Side-chain changes in a nanobody modeled against ribosome hibernation promoting factor

A tyrosine projected from one helix of the target, near a lysine and an arginine, with an aspartate-bearing helix alongside. The target was ribosome hibernation promoting factor from an unclassified member of Candidatus Melainabacteria, possibly a single domain of it. All structures and outcomes were computed, so every statement about binding is a prediction from a modeled interface and not a measurement.

Target sequence: MKITIEGKNIELTKALKDYVSEKLTRLQNHYEHIIKGHEVKVKLSVAKNPRITNNNITEVTIFLDGKIIRSEQASEDMYASIDLVADKLDRQIQKYKSKVYRSYQHKERPHPNPELSSKLIDSENGKVAYAEGKIIKSKKFKIHPMAPEEAADQLDLIEHDFYVFINSKTSSINTIYRRKDGNYGLIEPQV

Starting nanobody sequence: DVQLQESGGGLVQAGGSLRLSCAASGSISSFFYVGWWRQAPGKEREFVARILKDGDTALADSVKGRFTISIDSAENTLALQMNRLKPEDTAVYYCFASGADSYWGQGTQVTVSS

A model of the two together, with the target as the first chain:
């Protein structure tokens, strides 16, 4: 597991780096067959907005073959936020492991670019509370072919409202999203 | 495995004080940090206070100036001194120790009557 740690508005002390590395190493040891040898990006940030009480934010992204697992947690203390993320990642990796067993026989998955999935997640509205609904971010990313079922698995792993992909059966750009009833919807634009 | 046992909870009138203690079966000084979390009925568990191995402390804004966290190395216990208690401090208080693995106590009830 290759761990990259960056900070925003915070001094990355040895204590913080050691702590997050130890937590992620514990996860790797528990899930060795799943996450060993993969890249993990950590971002520790402090929000400058004085209206935000839970201003210590930990984000962790695990880049797997063809998938990503990402969690972001916040609290009033950075060590606490790291613990929250570690707990959430443990549950997400368990969920990923269960889905891999179920879908093992039907694998025709291209390797998606995890950076594209993260950027799509970052472009979702709601993180910047503008009253007028302005377009405030524009992201460019590459998408890769996959089956809609694989796209649903990816959507579950990144904790977002929708996922854009190339449908490997039709070569068309599709969007998959979670319905309120717990099922998925597939948007297949036509030209 | 490390076991954590809280004590010192109870019922107190607003403005009063309580001292919570947490005894550990292993050395408290071996963790990166130890601390306290609390959970009010129907709410998520929230951070209260922690103390690092080097003695550095942090407290939630809602308890700063009223609560003090400390370690008694001779007794191998973690303490939380809670002064000027408010009804909003009513919760189950959990001792927490974290390093490579994390350990929780079973919790102790603190009830602050108005």

Residues were numbered sequentially along each chain, without an antibody numbering scheme. The tyrosine was target Y19, and the nanobody's CDR1 residues F32 and Y33 lay against it, with Y33 also reaching target Y79 and hydrogen bonding to target D83. In CDR3, F96 touched target D83, S98 hydrogen bonded to target Y19, K23 and D83, S102 and the G99 backbone hydrogen bonded to target K23, and D101 formed a salt bridge with target R26. CDR2 and the framework covered target E76, D77, Y79, A80 and L84. Each mutant was made from, and compared with, the best design up to that point, called the baseline.

The CDR1 double mutant F32Y, Y33S ranked better than the starting design. Y32 kept the contact with target Y19 and extended to E22. The much smaller S33 still touched target Y19 but gave up Y79 and the hydrogen bond to D83, and binder R50 also lost touch with target Y79. Less bulk at position 33 may have let the loop settle more comfortably, although neither change could be credited alone. Both were carried forward.

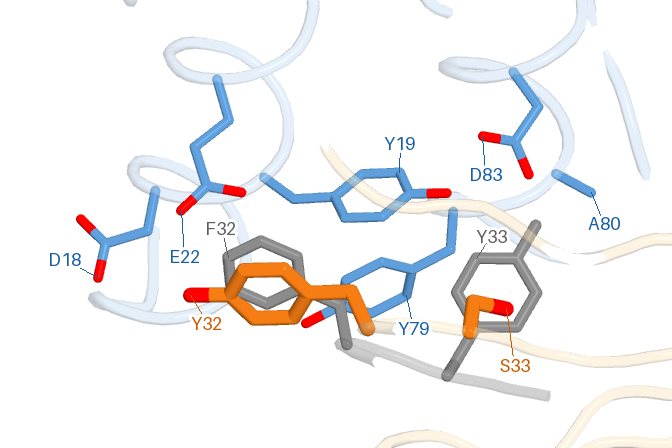
F32Y and Y33S near target Y19, E22, Y79 and D83, with old side chains gray, new ones orange and target residues blue. In every panel, a dashed line is a polar contact in that particular model; some don't hold up in repeat predictions, and the text doesn't count them.

S102Y, in CDR3, was predicted to bind far more weakly. The serine had hydrogen bonded to target K23, whereas the tyrosine mutant could not be placed reliably on the target. A large ring may have been hard to accommodate beside that lysine.

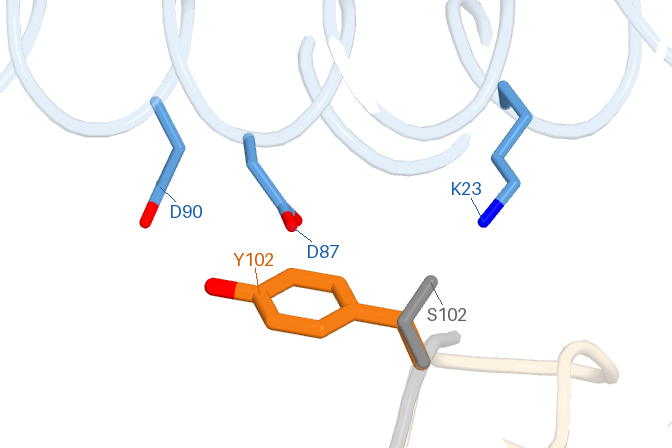
S102Y laid onto the baseline pose, with target K23, D87 and D90.

S98K, also in CDR3, ranked far worse. The serine's short side chain had sat among target Y19, K23 and D83, hydrogen bonding to each, and with lysine no dependable binding arrangement emerged. Lysine could in principle pair with target D83, but it probably brought too much length, as well as a positive charge near target K23.

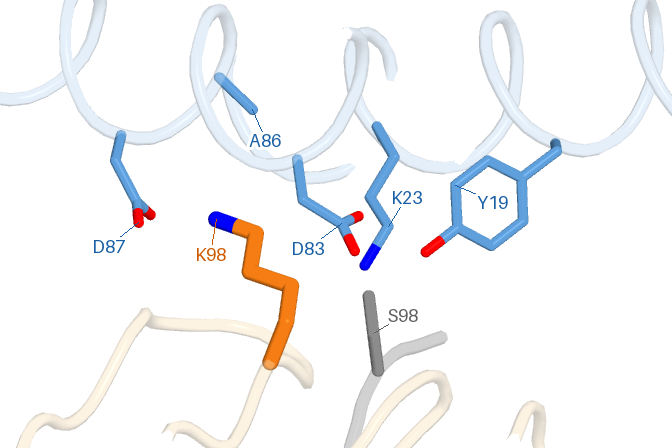
S98K with target Y19, K23, D83 and D87.

Combining S98Y with A100W was predicted to be very harmful. Large aromatics replaced both the hydrogen-bonding serine and a CDR3 alanine that had rested against target R26, and the position of the nanobody became uncertain. Crowding was a plausible cause, but it could not be assigned to either ring.

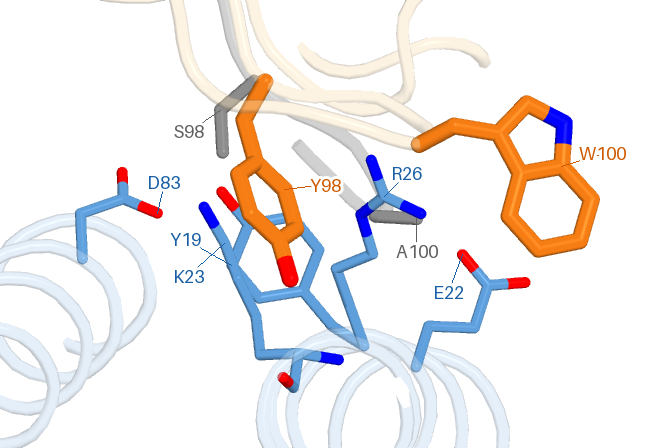
S98Y and A100W laid onto the baseline pose, with target Y19, E22, K23, R26 and D83.

The S98A mutant was predicted to bind far worse. Alanine removed only the serine hydroxyl, yet no trustworthy complex was obtained. Excess bulk could not explain this, which suggested that a methyl group was a poor substitute for a hydrogen-bonding group among the polar side chains of target Y19, K23 and D83.

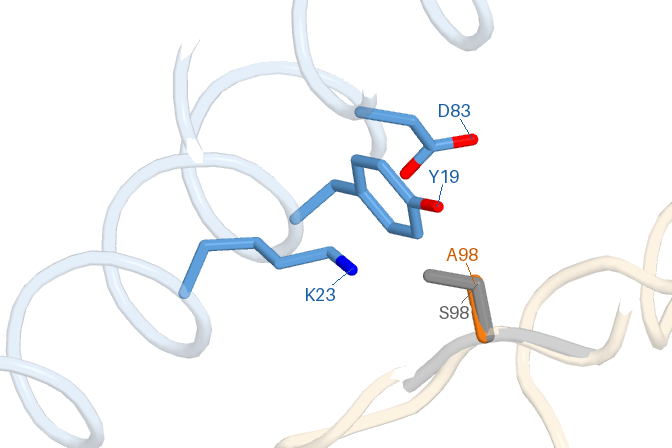
S98A laid onto the baseline pose, with target Y19, K23 and D83.

With S98G and A100G together, the design ranked about the same as the baseline. G98 only grazed target Y19 and K23, and G100 made faint contact with target E22, K23 and R26. The serine's hydrogen bonds were therefore not indispensable in every setting. Added flexibility may have compensated for them, but the contacts did not show why this pair was tolerated when S98A was not. The baseline was kept.

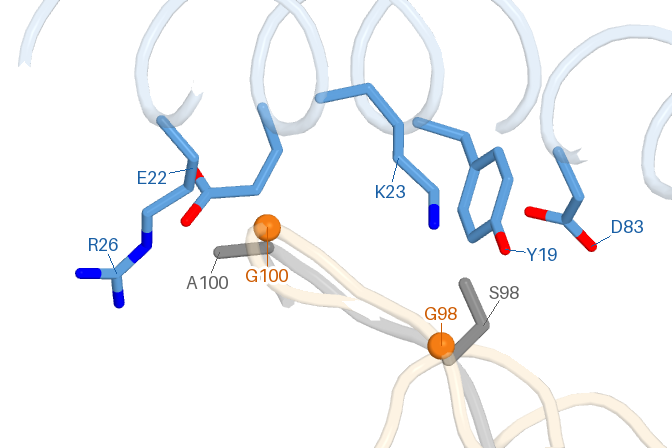
S98G and A100G with target Y19, E22, K23, R26 and D83.

The pair S98N, S102Y ranked far worse. Both replaced serines had hydrogen bonded to target K23, and the mutant had no well-defined placement. Since S102Y alone had already had this effect, the result said little about asparagine.

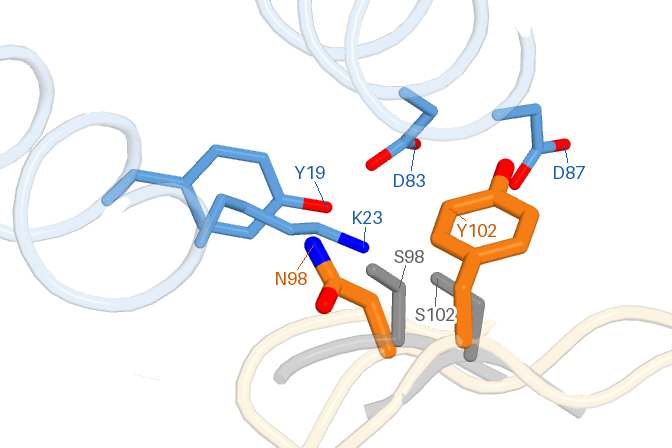
S98N and S102Y laid onto the baseline pose, with target Y19, K23, D83 and D87.

In CDR1, Y32R with S33Y was predicted to bind more weakly. R32 retained the contacts with target Y19 and E22 and added a salt bridge to E22, while the restored Y33 touched target Y19 and Y79 without recovering its original hydrogen bond to D83. Those gains did not explain the decline. Loss of the ring at position 32, renewed bulk at 33, or both may have outweighed a salt bridge, which often contributes little when exposed to water.

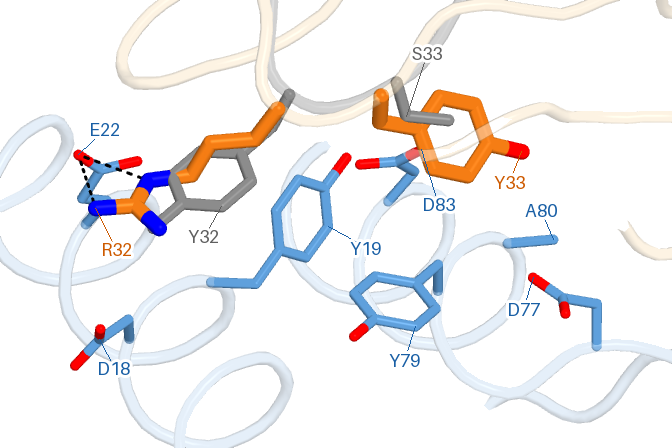
Y32R and S33Y with target Y19, E22, Y79 and D83.

F96H, at the base of CDR3, ranked far better. Histidine lay against target D83 just as phenylalanine had, and the hydrogen bond from binder S102 to target K23 disappeared, so the contacts alone did not account for the gain. A smaller, polar ring was probably a more suitable neighbor for a carboxylate than a hydrocarbon ring, although no hydrogen bond or salt bridge from H96 was seen. This mutant became the baseline.

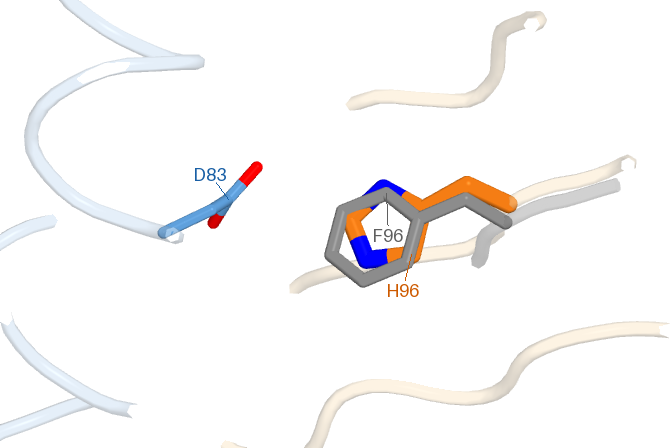
F96H beside target D83.

Predicted binding was far weaker for S102F. The serine by then only brushed target K23, and phenylalanine lay against target D87 instead. Together with S102Y, this suggested that aromatic bulk did not suit this charged patch, where it could displace water from a carboxylate without offering a good partner in return.

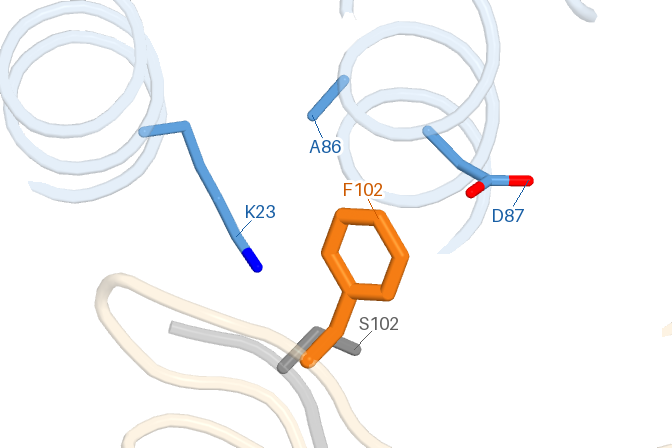
S102F with target K23, A86 and D87.

S102D ranked worse than the baseline. The aspartate formed a salt bridge with target K23 but also came close to the like charges of target D83 and D87. Binder H96 and S98 lost their contact and hydrogen bond, respectively, with target D83, and the G99 backbone lost its bond to target K23, while S98 leaned more on target Y19. Repulsion and the disturbed network apparently cost more than the ion pair returned.

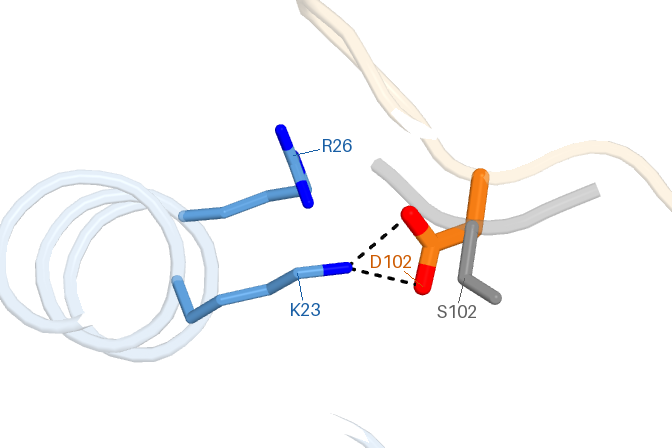
S102D with target K23 and R26.

The CDR3 change G99F was predicted to bind more tightly. Glycine had offered only a backbone hydrogen bond to target K23. Phenylalanine preserved that bond and laid its ring against target Y19 and E22, and binder Y32 gained contact with target Y79. The ring seemed to cover available surface on the helix without sacrificing the existing polar interaction. G99F was carried forward.

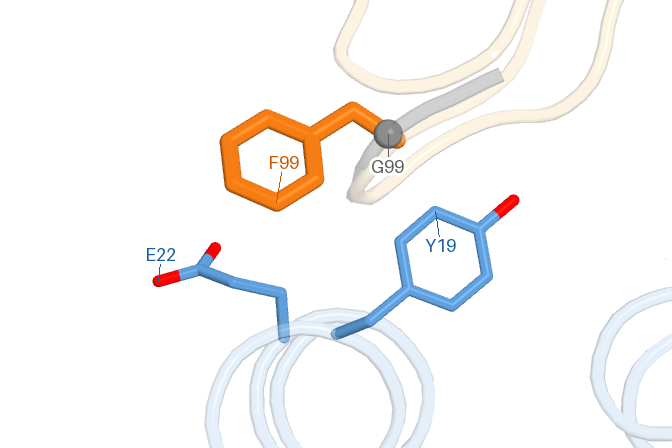
G99F with target Y19 and E22.

A100S was predicted to be harmless, leaving the rank essentially unchanged. Serine touched target E22 and R26 as alanine had, and its hydroxyl found no new hydrogen bond. Either small residue appeared adequate here, and alanine was retained.

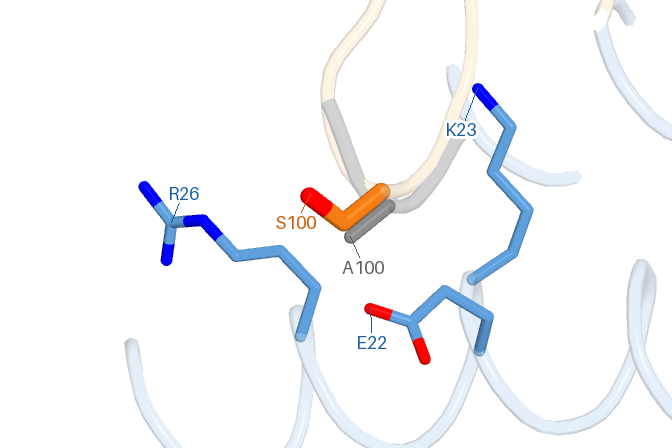
A100S with target E22, K23 and R26.

On its own, S98N ranked far worse. The serine had still been hydrogen bonding to target Y19, K23 and D83, and the asparagine mutant gave no reliable complex. An amide can both donate and accept hydrogen bonds, so polarity alone seemed insufficient, and the size and geometry of serine probably mattered too.

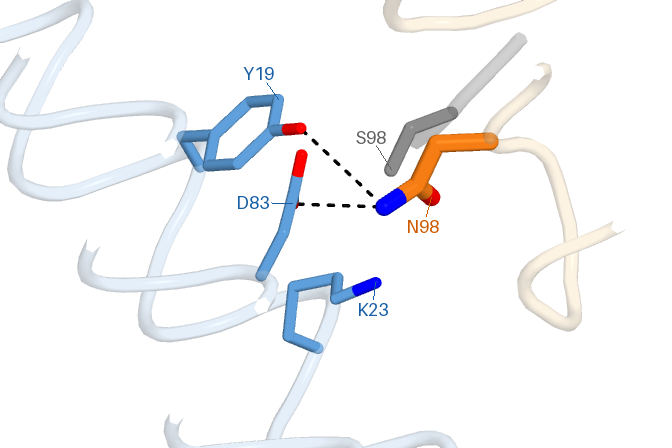
S98N with target Y19, K23 and D83.

R50N combined with S98D was predicted to bind far worse. The changes removed the CDR2 arginine that formed a salt bridge with target D77 and put a negative charge where serine had bonded to target D83. The binding orientation could no longer be established. Either change could have been responsible, especially given the sensitivity of position 98.

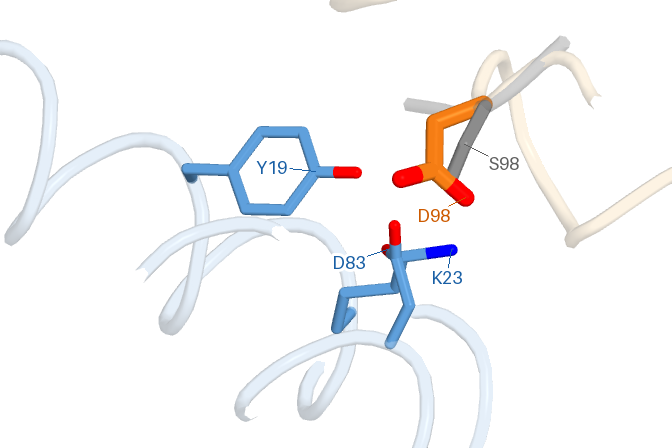
S98D laid onto the baseline pose, with target Y19, K23 and D83.

In CDR1, S33G was predicted to be strongly harmful. Serine had touched target Y19, whereas glycine held no consistent contact. Elsewhere, binder Y32 shifted from target Y79 to E22, F99 left target Y19, and S98 lost its hydrogen bond to target D83. New contacts from binder S98 to target Y19 and from S102 to target K23 did not compensate. A small side chain at position 33 may have helped hold the neighboring rings in place.

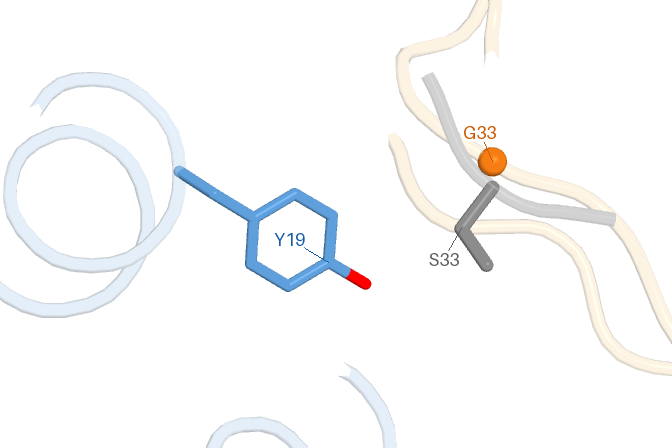
S33G beside target Y19.

The CDR2 mutant L52Q ranked far worse. Glutamine still touched target Y79, binder R50 regained contact with that ring, and binder S102 hydrogen bonded to target K23. However, binder F99 lost both target Y19 and its backbone bond to K23, and A100 lost target E22. A polar amide was probably a poorer partner for the tyrosine ring than leucine, and the effect appeared to spread to CDR3.

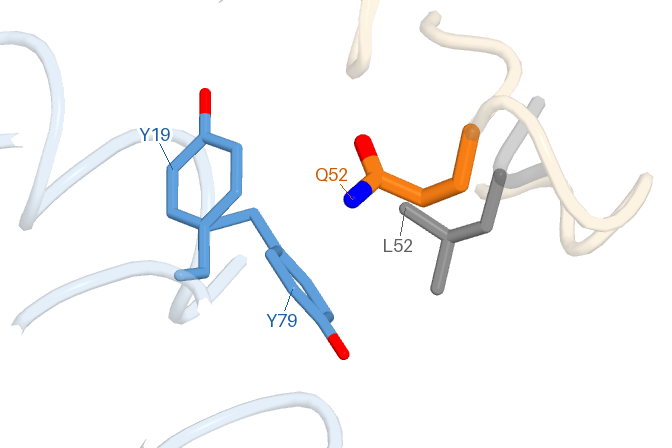
L52Q with target Y19 and Y79.

The best design overall carried F32Y, Y33S, F96H and G99F. It ranked far better than the starting nanobody, and its interface was predicted with confidence.

Final nanobody sequence: DVQLQESGGGLVQAGGSLRLSCAASGSISSFYSVGWWRQAPGKEREFVARILKDGDTALADSVKGRFTISIDSAENTLALQMNRLKPEDTAVYYCHASFADSYWGQGTQVTVSS

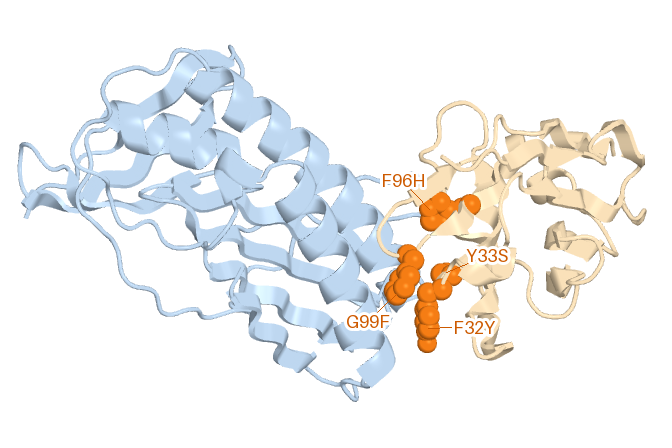
The final complex, with the target pale blue, the nanobody pale orange and side chains that differ from the start as orange spheres.

The predictions favored surrounding target Y19 with aromatic rings at binder positions 32 and 99 and a small serine at 33, although the preference at 32 came only from paired changes. They favored hydrophobic leucine at 52 against target Y79 and the polar ring of histidine at 96 beside target D83. Serine at 98, linking target Y19, K23 and D83, was the most dependable choice, with glycine tolerated in the one mutant that also had glycine at 100. Small residues suited position 100, and serine suited 102. The interface also included salt bridges from binder R50 to target D77 and from D101 to target R26, framework W37 and F47 against target A80 and its neighbors, and a backbone hydrogen bond from binder D61 to target E76, none of which was tested in isolation.

The predictions argued against alanine or larger side chains at binder position 98, aromatics or aspartate at 102, glycine at 33 and glutamine at 52. Neither mutant that added a salt bridge ranked better. The favored binder covered the target's tyrosines with rings and hydrocarbon, and met the charged patch around target K23, D83 and D87 with compact, polar side chains.